# Fitting a minibinder to ribonuclease VapC

A phenylalanine sits among other greasy side chains on a helix of ribonuclease VapC, from an Actinomycetes bacterium. This patch is where a 63-residue minibinder is modelled to dock. All structures and binding effects here are computed predictions, and none was measured in a laboratory.

Target: MIIYCDSSVLLKRVLDEAGAAEFRSQFQGFIDGGTALATSALGELEVSRVCRRHFGDEGLEDARAALEDIAIMAVSDAILRNAADIPHRHLRSADAIHVASAFTLRADLVLTEDRQMRTACEELGLPVG

Starting binder: NRLQEVFRLYYGAVHAETPEEREKYKKQLEELGEELGAEGDFSLKALADFLVWRLEEAEAAAQ

Folding the sequences together gives this model.
């Protein structure tokens, strides 16, 4: 089983939010169960930028922790072209790159905390959790 | 296909028209998670457990 994680899910591993401890316990179940977890270079960038904004200069360590046990796929020219061609009227460019990356990876599921991303995945018939 | 069954039960709960129907689907997903664990499919068990947690999180948010 292959799961594509966007930055919102990965950031929940390091941000101090309500329910974070239970989320981390559940997420660790994927790692312990041998699930293939992945994101893209865009997801890595988004995690890194948010961690720097939130934690300042020490944010690199937090970004590394959020990406631990996560495979990172390149954002190729083919992924960008595929993202442009997604038949969804309201999909934002970043979300289109995540969706195209998940399709290229043949992910069984997208994980996201973002309600707009969830709605887009459902409208595209892409399993989302 | 056990993965398809996990999604069927999860989306059954998500799209349920009544709280009773939602609870039936959530219970079935919990039971499937237990079956998957007993079969040694720890990857799919983890998914079932996570999706049950998502349903519970959504219930708490709706209040």
């Amino acid at each position: 089983m292959i799961i594509y994680c966007d930055s919102s899910v990965l950031l929940k591993r390091v941000l101090d939010e309500a329910g974070a401890a239970e989320f981390r316990s559940q997420f660790q179940g994927f790692i312990d169960g041998g699930t293939a977890l992945a994101t893209s270079a865009l997801g890595e960038l988004e995690v890194s930028r948010v961690c720097r904004r939130h934690f300042g200069d020490e944010g690199l360590e937090d970004a590394r922790a959020a990406l631990e046990d996560i495979a990172i796929m390149a954002v190729s020219d083919a992924i960008l072209r595929n993202a442009a061609d997604i038949p969804h009227r309201h999909l934002r460019s970043a979300d289109a790159i995540h969706v195209a990356s998940a399709f290229t990876l043949r992910a069984d599921l997208v994980l996201t905390e973002d309600r707009q991303m969830r709605t887009a995945c459902e409208e595209l018939g892409l399993p989302v959790g | 296909n056990r993965l398809q069954e996990v999604f069927r039960l999860y989306y059954g709960a998500v799209h349920a028209e009544t709280p009773e129907e939602r609870e039936k689907y959530k219970k079935q997903l919990e039971e499937l998670g237990e079956e998957l664990g007993a079969e040694g499919d720890f990857s799919l068990k983890a998914l079932a457990d996570f999706l049950v947690w998502r349903l519970e999180e959504a219930e708490a948010a709706a209040q």

That phenylalanine is the target's Phe30, touched by Ala46, Leu47 and Phe50 on the binder's third helix. The binder's first helix lies alongside, reaching the target's loops. Every replacement is made in the binder, and each mutant is compared with the baseline, the best design so far.

## The hydrophobic patch and its borders

Q: Is the predicted effect of phenylalanine in place of Tyr10, with isoleucine in place of Phe50, positive, negative or null?

A: Strongly negative; no reliable docking emerges. Tyr10 only grazes the target, whereas Phe50 nestles against the target's Phe23, Gln26, Phe30 and Leu111. Losing that broad ring is the likelier cause, though the replacements are not tested apart.

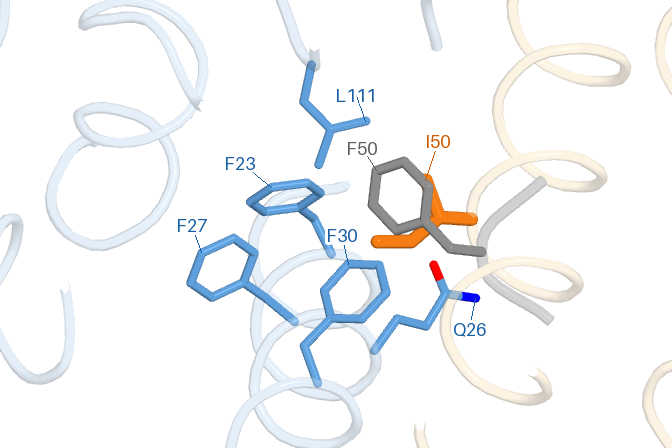
Isoleucine in place of Phe50 near the target's Phe23, Gln26, Phe30 and Leu111, with the old side chain gray, the new one orange and target residues blue. Only one of the repeated predictions is pictured each time, with dashes for its possible hydrogen bonds; the description keeps to bonds found in a majority of the models.

Q: Does tyrosine in place of Phe7, with tyrosine in place of Ala46, reduce predicted binding?

A: Yes, sharply, leaving no credible complex. Phe7 rests on the target's Leu109 and Pro127, and Ala46 on its Gly29 and Phe30. A large ring may not fit where alanine does, or the added hydroxyl at position 7 may suit its greasy surroundings poorly.

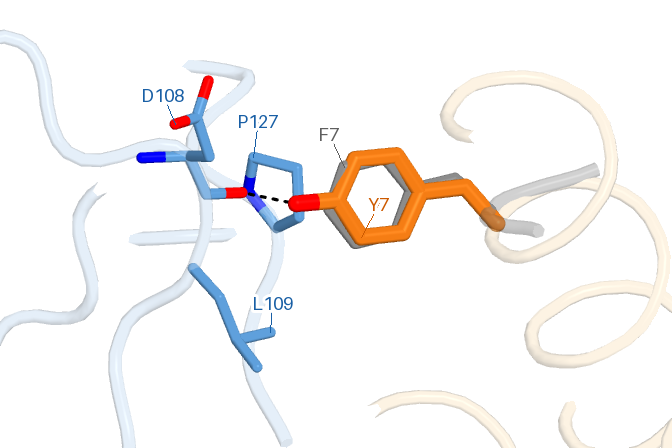
Tyrosine in place of Phe7, by the target's Leu109 and Pro127.

Q: In what direction, if any, would threonine in place of Phe42 and histidine in place of Arg54 move predicted binding?

A: Far downward, with no dependable pose. Phe42 just brushes the target's Gly33. Arg54 forms a salt bridge with the target's Glu113 and a hydrogen bond to its Thr112 backbone, links that a shorter, mostly neutral histidine probably cannot keep.

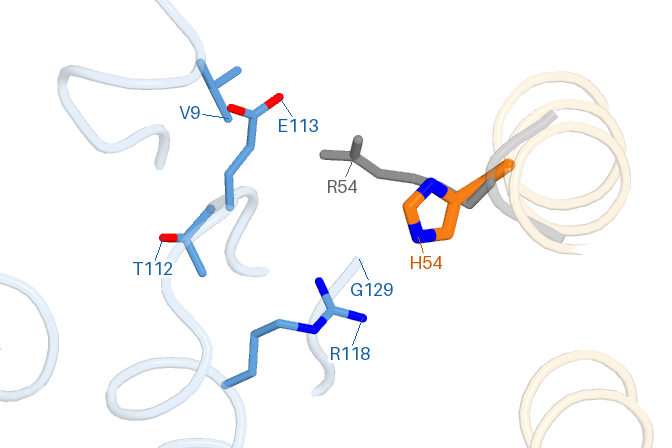
Histidine in place of Arg54, by the target's Thr112, Glu113 and Arg118.

Q: Can you tell me whether methionine in place of Phe50, with glutamine in place of Leu51, improves or worsens modelled binding?

A: It worsens it greatly, and the docking becomes uncertain. Leu51 hardly reaches the target's Gly129, so suspicion falls mainly on trading the flat ring at position 50 for a flexible chain.

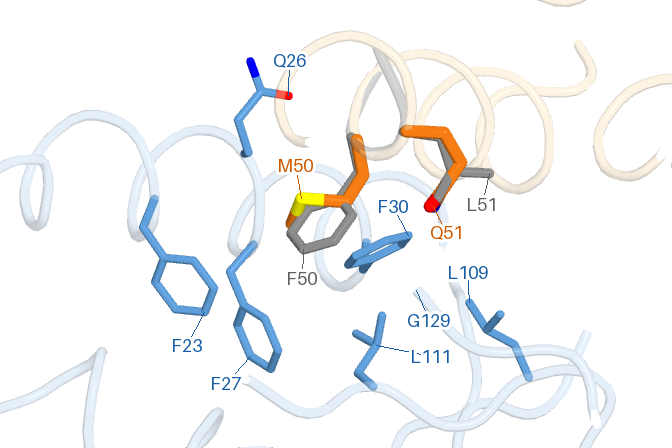
Methionine in place of Phe50 and glutamine in place of Leu51, overlaid on the baseline pose near the target's Phe30, Leu111 and Gly129.

## The far end of the third helix

Q: Is the computed effect of aspartate in place of Arg54 positive, negative or null?

A: Heavily negative, with no convincing pose. This lone replacement shows that position 54 matters. Although the target's positive Arg118 is nearby, aspartate gives up the salt bridge and would likely repel the target's Glu113.

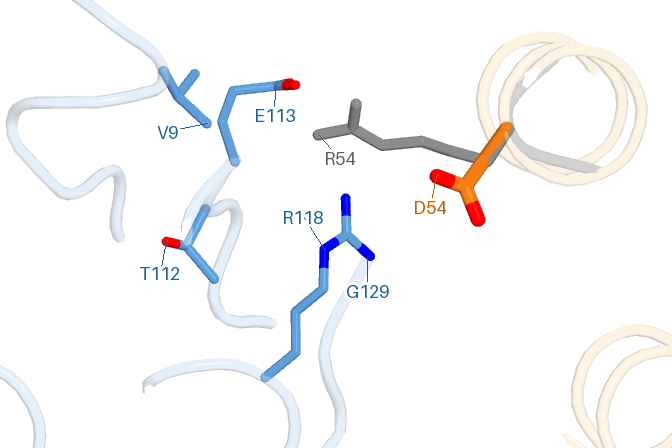
Aspartate in place of Arg54, overlaid on the baseline pose near the target's Glu113 and Arg118.

Q: Does glycine in place of Trp53 reduce expected binding?

A: Yes, severely; the binder finds no settled position. Trp53 covers the target's Glu22, Phe23 and Gln26. Glycine offers no side chain to do so and may also loosen the helix.

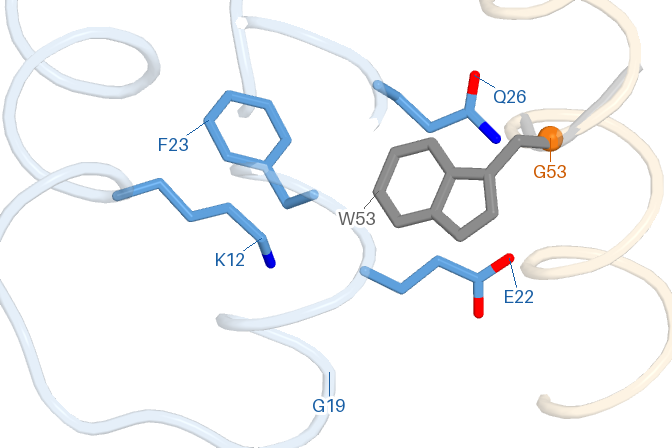
Glycine in place of Trp53, overlaid on the baseline pose near the target's Glu22, Phe23 and Gln26.

## The rim of the interface

Q: Which way, if at all, would histidine in place of Tyr11 and alanine in place of Phe42 move predicted binding?

A: Upward, and this mutant becomes the baseline. Tyr11's hydrogen bond to the target's Val128 backbone disappears, and His11 makes no lasting contact. Ala42 sits against the target's Gly33, which Phe42 only skimmed. The small side chain may allow a closer approach, but neither replacement can take sole credit. The binder's Arg54 also nears the target's like-charged Lys12, which does not explain a gain.

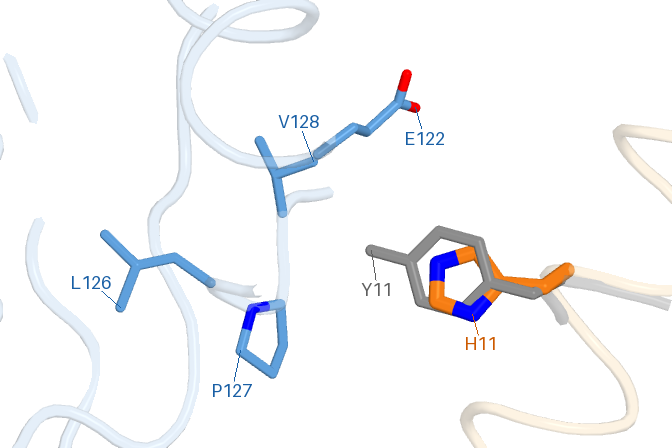
Histidine in place of Tyr11, by the target's Pro127 and Val128.

Q: Does phenylalanine in place of Leu51 improve or worsen modelled binding?

A: It improves it, and Phe51 joins the baseline. Where leucine scarcely met the target's Gly129, the ring leans on the target's Leu109, plausibly extending the hydrophobic contact.

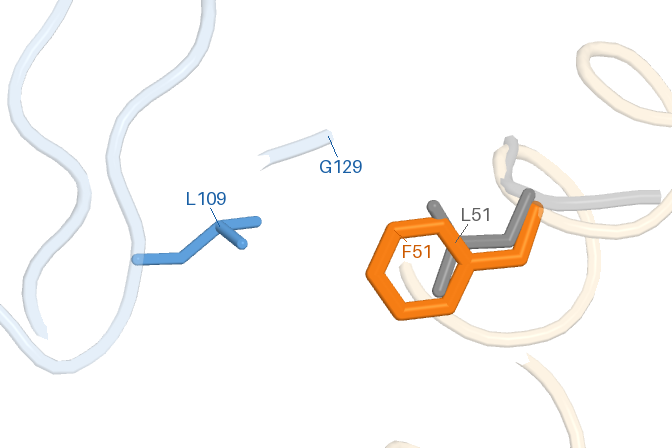
Phenylalanine in place of Leu51, by the target's Leu109 and Gly129.

## The aromatic pair and the first two helices

Q: Is the predicted effect of leucine in place of Phe50, with phenylalanine in place of Trp53, positive, negative or null?

A: Very negative, with no trustworthy docking. Both original rings press on the target's Phe23 and Gln26. Shrinking them together may leave this surface poorly covered.

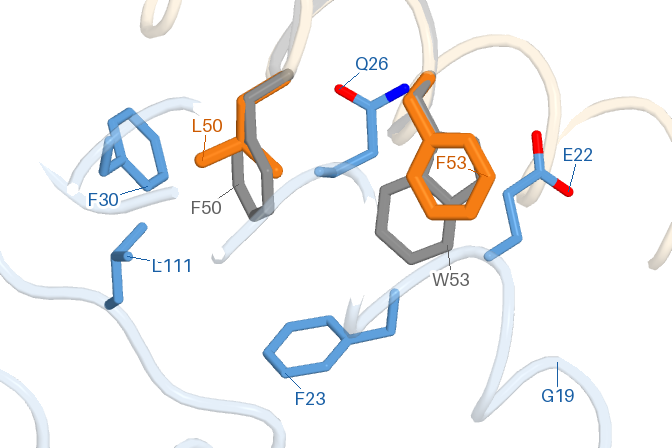
Leucine in place of Phe50 and phenylalanine in place of Trp53, overlaid on the baseline pose near the target's Phe23, Gln26 and Phe30.

Q: Does methionine in place of Phe50, with tyrosine in place of Trp53, reduce computed binding?

A: Yes, drastically, and again no firm pose appears. Position 53 stays aromatic, but position 50 loses its ring against the target's Phe23 and Phe30. The recurring pattern points toward Phe50 without clearing the tyrosine.

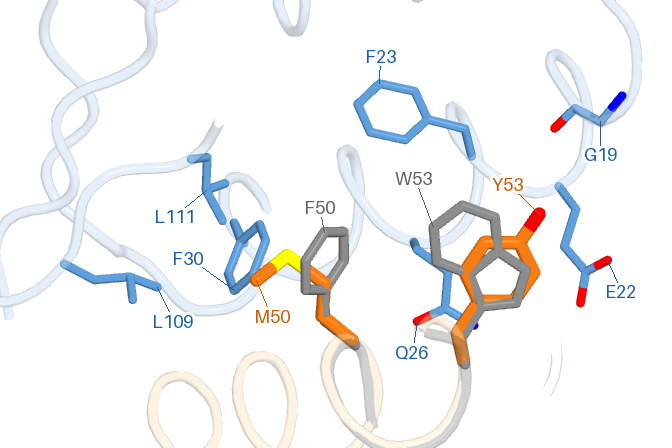
Methionine in place of Phe50 and tyrosine in place of Trp53, overlaid on the baseline pose near the target's Glu22, Phe23 and Phe30.

Q: In what direction, if any, would arginine in place of Lys24 move predicted binding?

A: It stays about where it is, so the baseline keeps lysine. Neither side chain at this second-helix position holds a contact with the target, and the charge is unchanged.

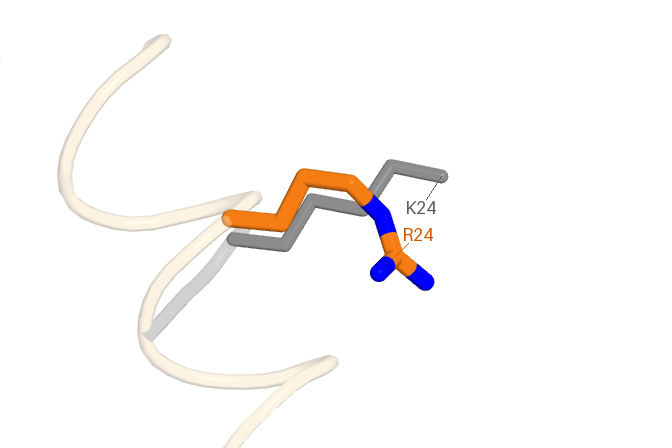
Arginine in place of Lys24, with no target residue close enough to draw.

Q: Can you tell me whether lysine in place of His15 improves or worsens expected binding?

A: Neither; it looks neutral and is not kept. This first-helix position has no stable partner on the target before or after, so the added charge presumably matters little.

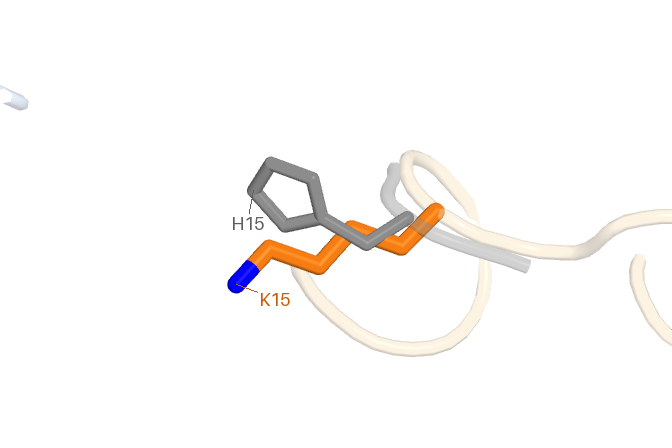
Lysine in place of His15, with no target residue near enough to show.

## Across the first and third helices

Q: Is the modelled effect of lysine in place of Leu3, with leucine in place of Phe50, positive, negative or null?

A: Strongly negative. Lys3 turns simple packing on the target's Asp108 into a salt bridge, and Leu50 touches the same residues as Phe50. However, the binder's Trp53 leaves the target's Phe23 and Gln26 for Gly19, and its Ala42 loses the target's Gly33 as Ser43 picks it up. The helix seems to shift, perhaps because leucine fills the patch less well.

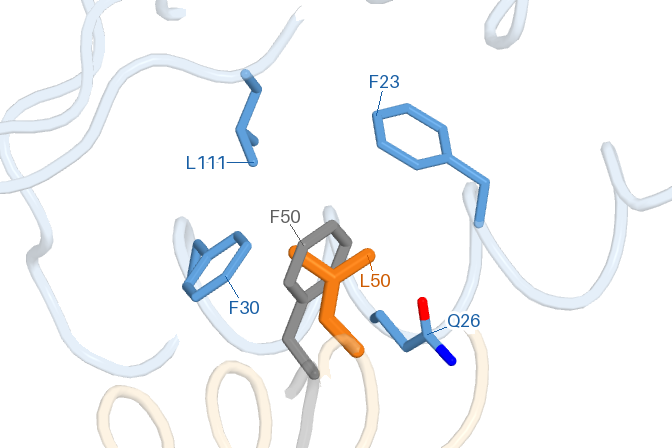
Leucine in place of Phe50, among the target's Phe23, Gln26, Phe30 and Leu111.

Q: Does leucine in place of Phe7, with phenylalanine in place of Trp53, reduce predicted binding?

A: No, it increases it, and both enter the baseline. Leu7 keeps the target's Pro127 but lets go of Leu109, while Phe53 retains the target's Glu22, Phe23 and Gln26. These contacts do not explain the gain. Phe53 is evidently acceptable here, which suggests that Leu50 was the trouble in their earlier pairing.

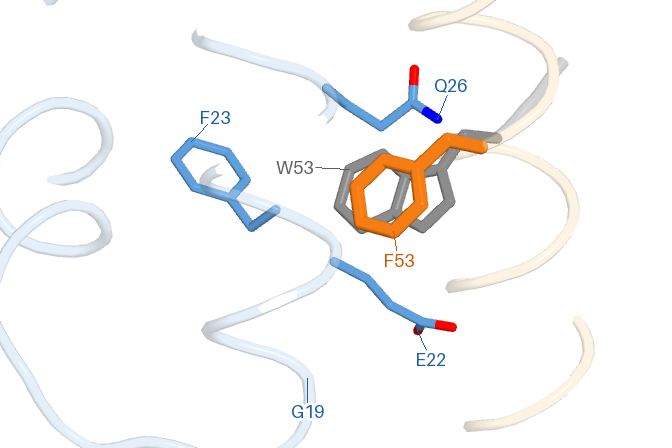
Phenylalanine in place of Trp53, by the target's Glu22, Phe23 and Gln26.

Q: Which way, if at all, would proline in place of Leu7 and asparagine in place of Asp49 move computed binding?

A: Downward, so neither is kept. Pro7 nearly loses the target's Pro127 and may distort the first helix, while position 49 grazes the target's Gln26 either way. New contacts from the binder's Leu3 and Phe51, to the target's Met1 and Gly129 respectively, apparently do not compensate.

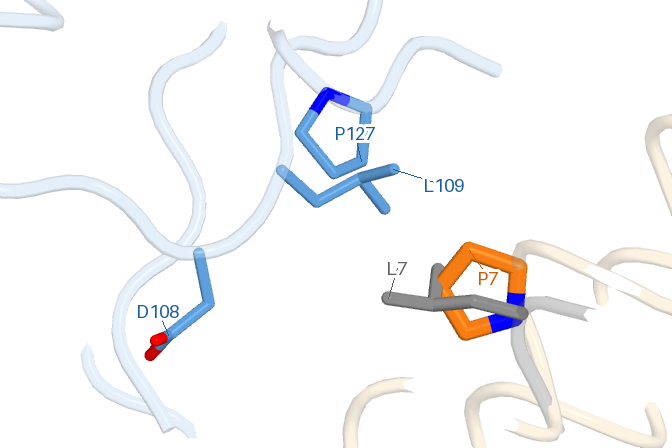
Proline in place of Leu7, by the target's Leu109 and Pro127.

Q: Does serine in place of Phe50, with tryptophan in place of Glu57, improve or worsen predicted binding?

A: It worsens it badly, leaving no reliable pose. Small, polar serine cannot cover the hydrophobic patch, and tryptophan forfeits Glu57's salt bridge with the target's Lys12. Either loss could contribute.

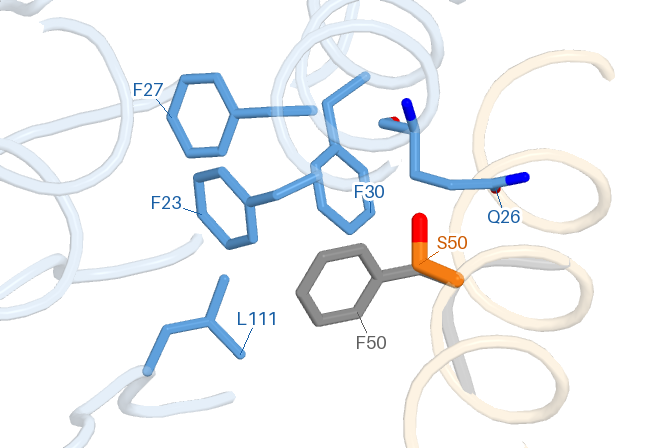
Serine in place of Phe50, overlaid on the baseline pose near the target's Phe23, Phe30 and Leu111.

## What the target wants

The best design carries Leu7, His11, Ala42, Phe51 and Phe53. It is predicted to bind far better than the starting binder, with a confidently modelled interface.

Final binder: NRLQEVLRLYHGAVHAETPEEREKYKKQLEELGEELGAEGDASLKALADFFVFRLEEAEAAAQ

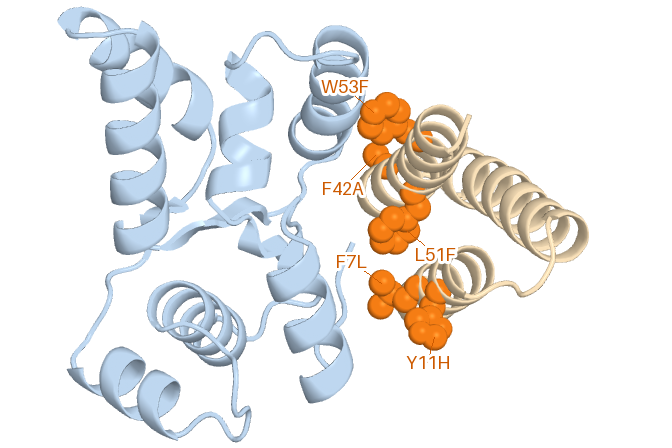
The final complex, with the target pale blue, the binder pale orange and side chains that differ from the start as orange spheres.

The predictions favor a hydrophobic third helix laid across the target's Phe23, Phe30 and Leu111. At its center is the binder's Phe50; every mutant lacking it fares far worse, though each carries a second replacement. Beside it, they favor phenylalanine at 51, reaching the target's Leu109, and an aromatic ring at 53, over the target's Glu22, Phe23 and Gln26.

Around this core, the favored binder has Arg54 paired with the target's Glu113 and, on less direct evidence, Glu57 paired with its Lys12. It keeps small alanines at 42 and 46, facing the target's Gly33 and Gly29, and leucine at 7 against the target's Pro127.

The predictions argue against aspartate at 54 and glycine at 53. From paired replacements, they also caution against a non-aromatic residue at 50, bulk at 46 and proline at 7.